User: The target is an N-acetyltransferase from Chloroflexota.

Target sequence: MANKPLTLRPYTPADQPACLAIFESNTPKYFHPTERLDFEQFLEKLPCPFFVVEMQEQIVGCGGYGTKPEGIIVLVWGMVHRNLHRQGIGTFLLQERIKIILQKTLATRVIVHTSQHSQDFFIRFGFRQTDFKPNYYAPGLHCVEMELALHSE

Starting minibinder: SKEVRESVEENYDFLNIIEKIEEIKKLEEFKELKELVKTQLENDENILTISEIADEIYIILRAVDSEEAKELREKKPNEIVGKMAEKFGWDKAR

This is the structural model for those sequences.
């Protein structure tokens, strides 16, 4: 439900400063500062498809996906600039990634590792919690593993 | 680049899988994927990410319906994909 047009496009290395700024805007509540190195290394290696969301020619979000054994997909590094939460950008990012996953892979299951703060967002899209690891990222910042079935019942 | 070089071993692992599957079925789509992976290694290019190569292998293996491919579908690709997802960190990434 974004009020302004959004586009999704592939990440390029020129986008790294914007993606790191988005990461920083979400610390310490959604990401802990110690995770920055992991994100930097992911962006430098680019082992998986990764995308940015543009609104009015500005990068406002990013996220990707990777393939696990048996063709199970994991969402990776999905985030929206902290000041732009609850404006439909996260919904757009998730739905566009699911469309690409359905087009490009045989996946029937999608997994995400998120915080307790984003859990309700994923529940609204049909994800179910499958695991919980207290204080996994930092004291008070928990890992919630969640799963979505993509195939028809 | 240094980051691209870190995936060289993984591309060779996938080439080995592709070659074994090609021996079983000799499919043209494996030949195309094999040449693409070889080309990006030789030219130091990033045409497909490591994860995308895994997706292509799973798609091709699903299309192959032989007893030999069944065993290959269930064991070797999963081992390599699991190792790569762990090595590059996307198996547990945020």
């Amino acid at each position: 439900m974004a009020n302004k047009p959004l586009t999704l496009r592939p990440y390029t290395p020129a986008d790294q400063p914007a993606c790191l700024a988005i990461f920083e805007s979400n610390t310490p509540k959604y990401f802990h500062p110690t995770e920055r190195l992991d994100f930097e290394q992911f962006l430098e290696k680019l082992p998986c498809p990764f995308f940015v969301v543009e609104m009015q020619e500005q990068i406002v979000g990013c996220g990707g996906y990777g393939t696990k054994p048996e063709g199970i997909i994991v969402l990776v590094w999905g985030m929206v600039h902290r000041n732009l939460h609850r404006q439909g950008i996260g919904t757009f990012l998730l739905q566009e990634r699911i469309k690409i996953i359905l087009q490009k892979t045989l996946a029937t299951r999608v997994i995400v590792h998120t915080s307790q703060h984003s859990q309700d967002f994923f529940i609204r899209f049909g994800f179910r919690q499958t695991d919980f690891k207290p204080n996994y990222y930092a004291p008070g910042l928990h890992c919630v593993e969640m799963e979505l079935a993509l195939h028809s019942e | 680049s240094k980051e691209v070089r870190e995936s060289v071993e993984e591309n060779y692992d996938f080439l080995n899988i592709i070659e074994k599957i090609e021996e079983i079925k000799k499919l043209e789509e494996f030949k195309e994927l094999k040449e693409l992976v070889k080309t990006q290694l030789e030219n130091d290019e990033n045409i497909l990410t490591i994860s995308e190569i895994a997706d292509e292998i799973y798609i091709i293996l699903r299309a192959v319906d032989s007893e030999e491919a069944k065993e290959l579908r269930e064991k070797k690709p999963n081992e390599i994909v699991g190792k790569m997802a762990e090595k590059f960190g996307w198996d547990k990434a945020r």

All structures and binding outcomes here are predicted by computation rather than measured.

Can you tell me whether I50->L with E52->D improves or worsens predicted binding?

Reply: It worsens it greatly. In the binder's fourth helix, I50 only grazes target P47, while E52 rests against target P49. The variant has no reliable placement on the target. The shorter aspartate may fall short of P49, or leucine may fit differently, so the starting design remains the running best.

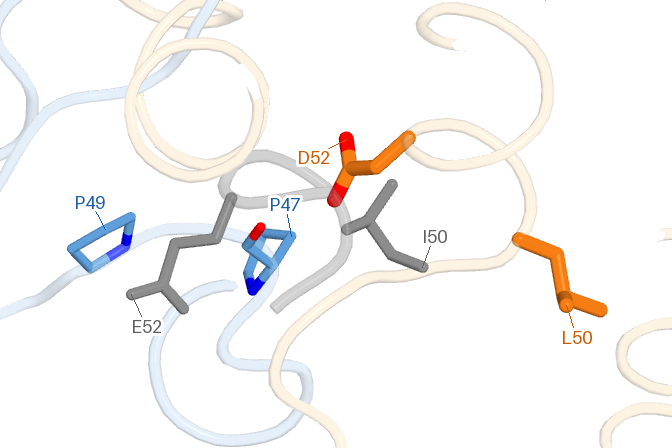
I50->L and E52->D overlaid on the earlier pose near target P47 and P49, with old side chains gray, new ones orange and target residues blue. The close-ups each come from a single predicted structure, whose polar contacts are dashed; the description keeps to bonds found in a majority of the models.

User: Imagine a binder that differs from the running best only by V81->F and A93->I. How would its affinity compare?

Reply: Its predicted affinity is much lower. V81, in the fifth helix, lies against target K68 and P69, and A93, in the tail, against target V76 and W77. Both replacements are bulkier, and the binder no longer docks convincingly, which suggests crowding at one or both sites.

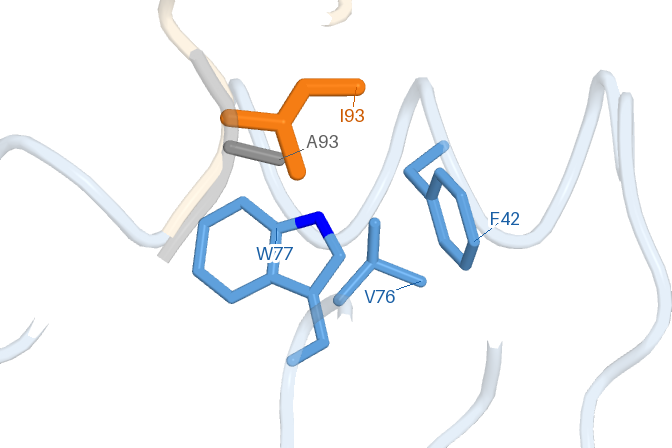
A93->I beside target F42, V76 and W77.

User: What's the likely effect of Y58->R with F88->I?

Reply: Likely a large loss in binding. Binder Y58 covers target T67, E70 and G71 and hydrogen-bonds to the E70 backbone, while binder F88 meets target K45 and P47. No clear binding mode emerges. A flexible arginine and a smaller isoleucine may be poor substitutes for flat aromatic rings.

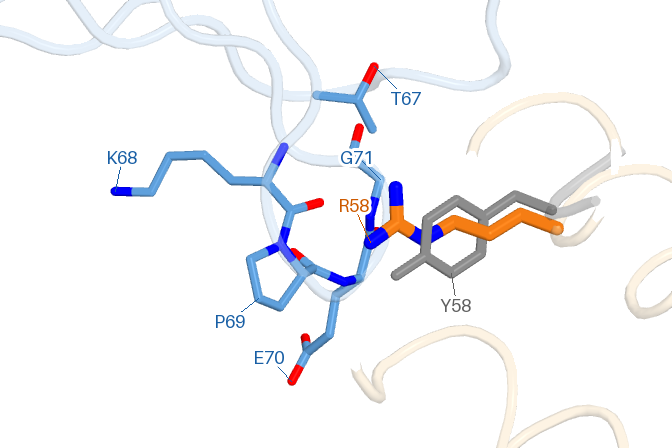
Y58->R overlaid on the earlier pose, with target T67 through G71.

User: Characterise the binding outcome of D55->E with A85->L.

Reply: Severely impaired binding is predicted. D55, in the fourth helix, hydrogen-bonds to target T67 and touches target T105; A85, in the fifth, just brushes T67. Both side chains grow near the same threonine and might crowd it, though the variant's placement is too uncertain to tell.

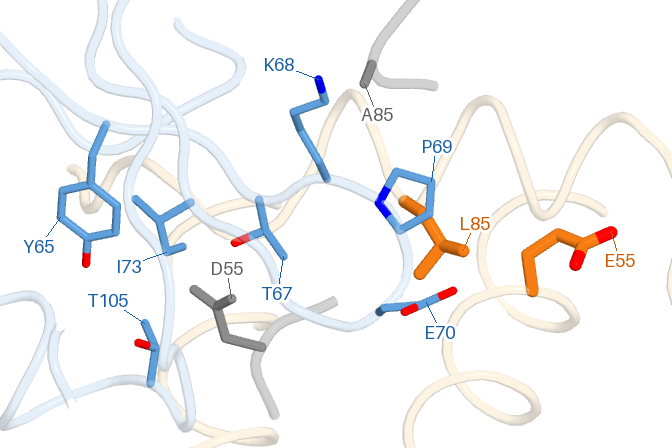
D55->E and A85->L overlaid on the earlier pose, around target T67 and T105.

User: Is the variant with V81->L and W90->K predicted to bind more strongly?

Reply: No, it appears to bind far more weakly, with no settled position. Binder W90 spreads across target P47, C48, G66 and T67 and hydrogen-bonds to the T67 backbone. Lysine replaces that broad ring with a thin, charged chain, a plausible cost. Leucine also adds bulk where binder V81 meets target K68 and P69.

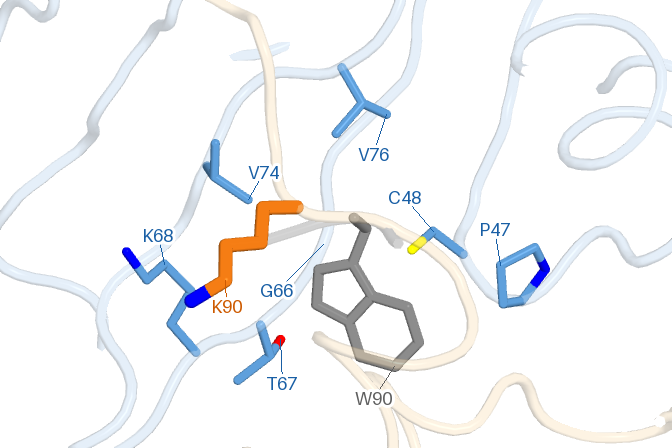
W90->K overlaid on the earlier pose, near target P47, C48, G66 and T67.

User: Does E52->D with Y58->W improve or worsen predicted binding?

Reply: It worsens it sharply, leaving no dependable pose. Tryptophan keeps binder position 58 aromatic, but is larger and lacks the tyrosine hydroxyl, so it may not suit the target's E70 and G71 loop. However, E52->D, next to target P49, also features in the first step's loss and could account for this one.

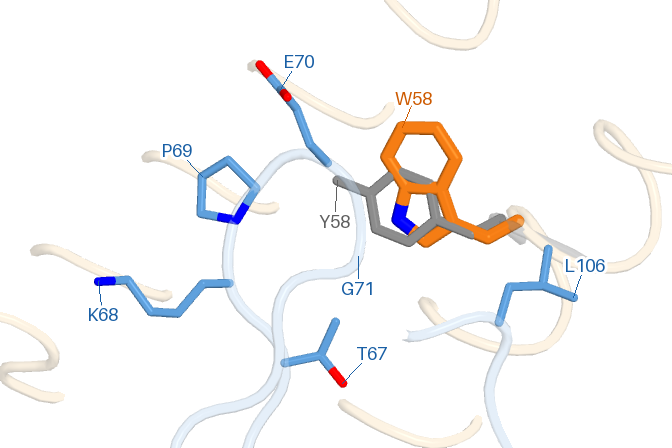
Y58->W overlaid on the earlier pose, with target T67, E70, G71 and L106.

User: Suppose the running best changes only by E3->R and T49->I. How would its affinity compare?

Reply: It is expected to be much lower, and the docking becomes uncertain. E3, in the first helix, lies by target E44 and K45, so arginine could be repelled by the lysine. T49, in a binder loop, touches target P47 and C48; isoleucine adds bulk there and removes a hydroxyl that might stabilise the start of the fourth helix.

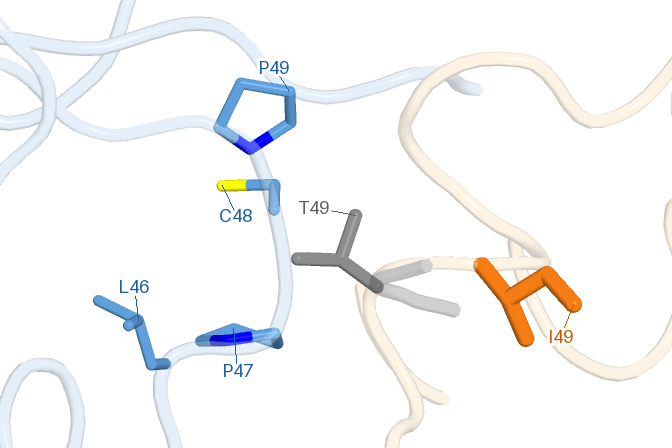
T49->I beside target L46, P47, C48 and P49.

User: What's the likely effect of N78->Y with W90->Q?

Reply: Likely a steep drop in binding, with no credible arrangement of the complex. Binder N78 sits against target P69 and E70 and hydrogen-bonds to the E70 backbone, which a long tyrosine may be unable to do. Glutamine, like lysine earlier, probably cannot cover target P47, C48 and G66 as the binder's W90 does.

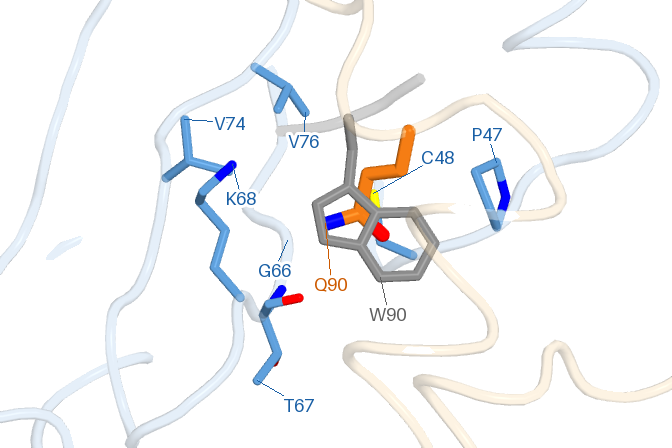
W90->Q near target P47, C48, G66 and T67.

User: Characterise the binding outcome of D55->E with I59->K.

Reply: Improved binding is predicted, and this becomes the running best. Binder E55 keeps aspartate's contacts with target T67 and T105 and adds a hydrogen bond to the target L106 backbone. Binder K59 leans on L106 as isoleucine does, and also hydrogen-bonds to the target K104 backbone.

The added bonds may outweigh one that binder S51 loses to T67, though neither mutation can be credited alone. Since E55 is tolerated here, A85->L looks the likelier cause of the earlier loss with D55->E.

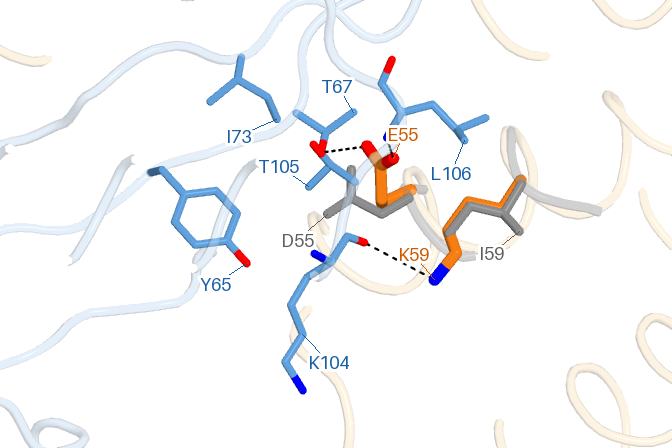
D55->E and I59->K with target T67, K104, T105 and L106.

User: Is the variant with E55->Y and K59->Q predicted to bind more strongly?

Reply: No, it appears much weaker than the new running best and has no well-defined pose. Tyrosine puts a large ring where the binder's carboxylate meets target T67 and L106. Glutamine shortens and neutralises the side chain that reaches the target K104 backbone. Either could disrupt this patch.

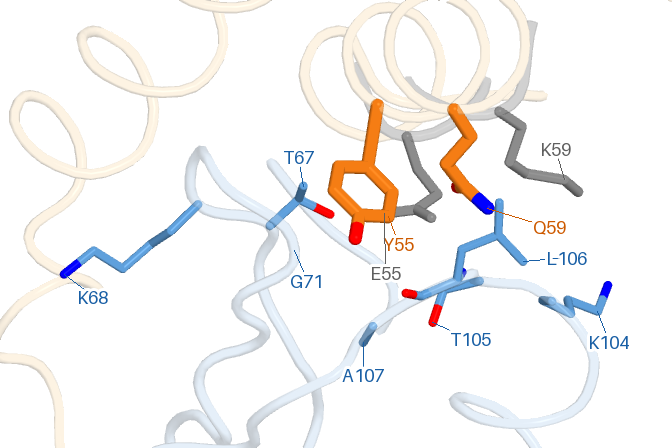
E55->Y and K59->Q with target T67, K104, T105 and L106.

User: Can you tell me whether E55->N with R94->K improves or worsens predicted binding?

Reply: It worsens it, though the binder still docks. Binder N55 gives up the hydrogen bonds to target T67 and L106 for one to the target K104 backbone. At the binder's tip, K94 keeps arginine's salt bridge to target E35 and hydrogen bond to the target Y30 backbone, but trades packing against target E35 and W77 for contact with T114. Binder S51 regains its bond to T67, apparently without making up the difference.

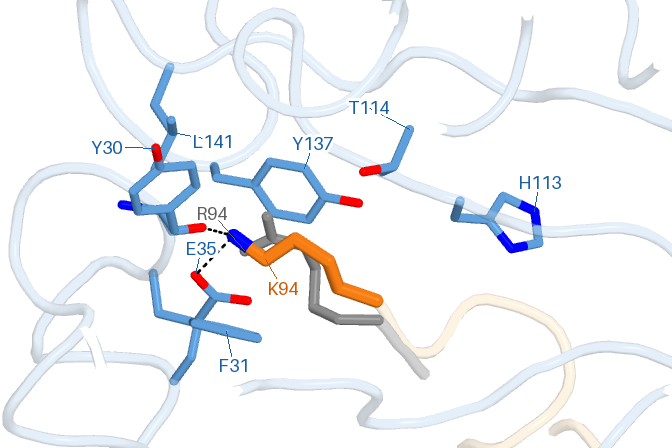
R94->K among target Y30, F31, E35, T114 and Y137.

User: Imagine the running best with only N78->V and R94->I. How would its affinity compare?

Reply: Predicted affinity is far lower, and the binder cannot be placed with confidence. Both mutations remove polar groups. Valine lacks the amide that N78 offers the target E70 backbone. Isoleucine cannot pair with target E35, and is probably too short to follow arginine among target F31, W77 and Y137.

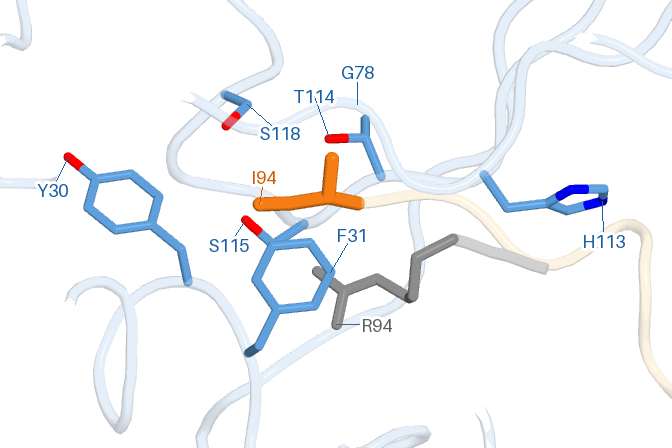
R94->I overlaid on the earlier pose, near target Y30, F31 and T114.

User: What's the likely effect of E3->Y with A54->M?

Reply: Likely a major loss in binding, with no trustworthy pose. In the running best, binder E3 only skims target K45, and binder A54 only skims target T67. Such light contacts don't explain the result, although methionine may need more room than the fourth helix has there.

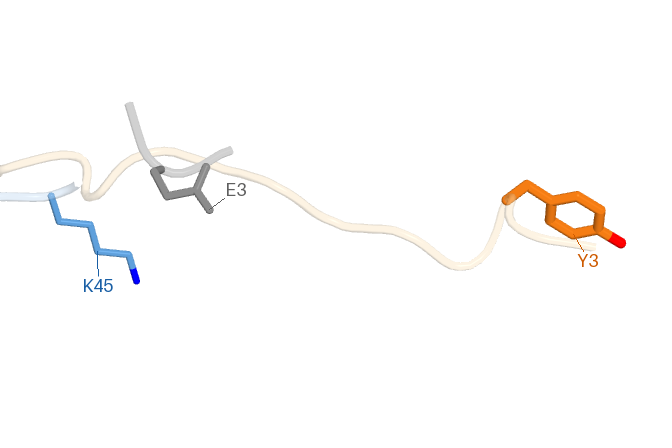
E3->Y overlaid on the earlier pose, beside target K45.

User: Characterise the binding outcome of N11->A with E55->D.

Reply: Greatly improved binding is predicted, making this the running best, with K59 carried forward. Binder position 11 has no consistent target contact before or after. The restored D55 keeps the contacts with target T67 and T105 but drops the bond to L106.

Elsewhere, binder V4 gains contact with target K45, binder T49 with target P49, and binder I50 forms a backbone hydrogen bond with target P47. Binder Y58 loosens its hold on target T67, E70 and G71. Alanine may steady the first helix, or the shorter acid may seat the binder better; their effects cannot be separated.

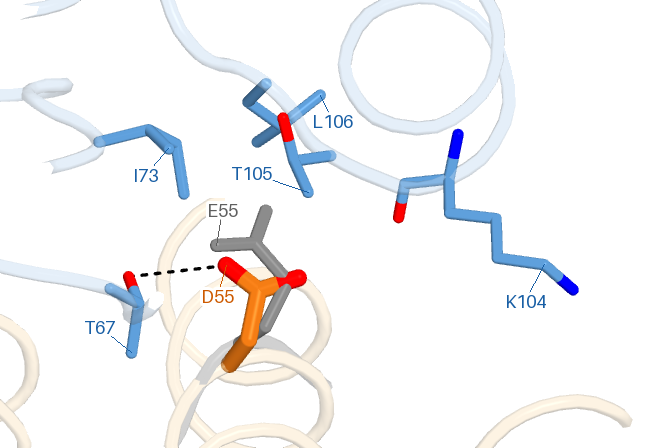
E55->D with target T67, K104, T105 and L106.

User: Is the variant with D91->E and R94->Y predicted to bind more strongly?

Reply: No, it appears to bind far more weakly, and the pose shifts. Binder E91 adds a salt bridge to target K68, which D91 merely touches. But binder Y94 loses arginine's salt bridge to target E35 and its backbone bonds with target Y30 and W77, making only glancing contacts with F31, T114 and others. Losing that anchor probably outweighs the new charge pair.

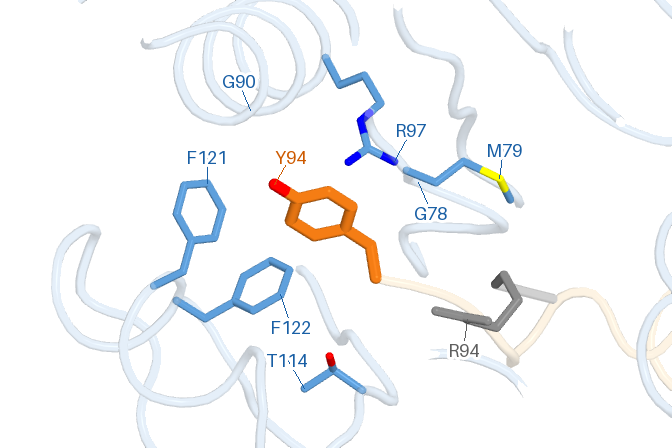
R94->Y with the old binder overlaid on the new pose, near target G90, T114 and F121.

User: Does N78->H with G82->Y improve or worsen predicted binding?

Reply: It worsens it substantially. Binder N78 hydrogen-bonds to both the backbone and side chain of target E70, whereas H78 retains only the contact with target P69. Binder G82 grazes P69, but Y82 finds no lasting partner. The lost E70 bonds are a plausible cause.

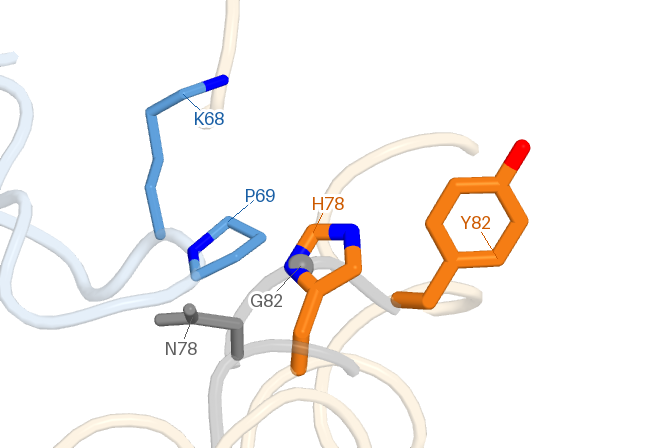
N78->H and G82->Y near target K68 and P69, with the old binder overlaid on the new pose.

User: Which design comes out best overall?

Reply: The one from the N11->A and E55->D step. It differs from the start only by N11->A and I59->K, and is predicted to bind much better, with a confidently modelled interface.

Final sequence: SKEVRESVEEAYDFLNIIEKIEEIKKLEEFKELKELVKTQLENDENILTISEIADEIYKILRAVDSEEAKELREKKPNEIVGKMAEKFGWDKAR

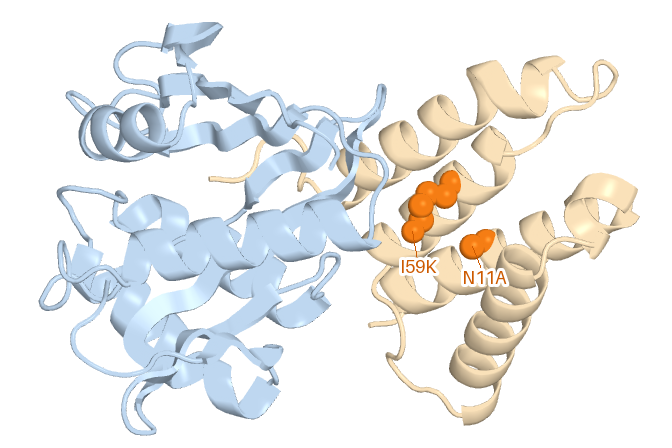
The final complex, with the target pale blue, the binder pale orange and side chains that differ from the start as orange spheres.

User: What does this target want from a binder?

Reply: Every step changes a pair of residues, so preferences at single positions are inferences. The predictions favor a broad aromatic, binder W90, over target P47, C48 and G66, and a long cation, binder R94, pairing with target E35 among F31, W77 and Y137. Binder residues 49 to 52 follow target P47 to P49, partly through backbone hydrogen bonds.

Along target T67 to G71, they favor a short acid at binder 55, tyrosine at 58, a small amide at 78 and a compact valine at 81. Lysine suits binder 59, reaching the target K104 backbone. Alanine at 11 accompanies the largest predicted gain without a steady target contact.

They disfavor removing the charge at binder 94, replacing W90 with a slender polar chain, or giving up N78's hydrogen bonds. Added bulk at binder 54, 81, 82, 85 or 93 also appears only in poorer designs, so a light contact is no promise of spare room.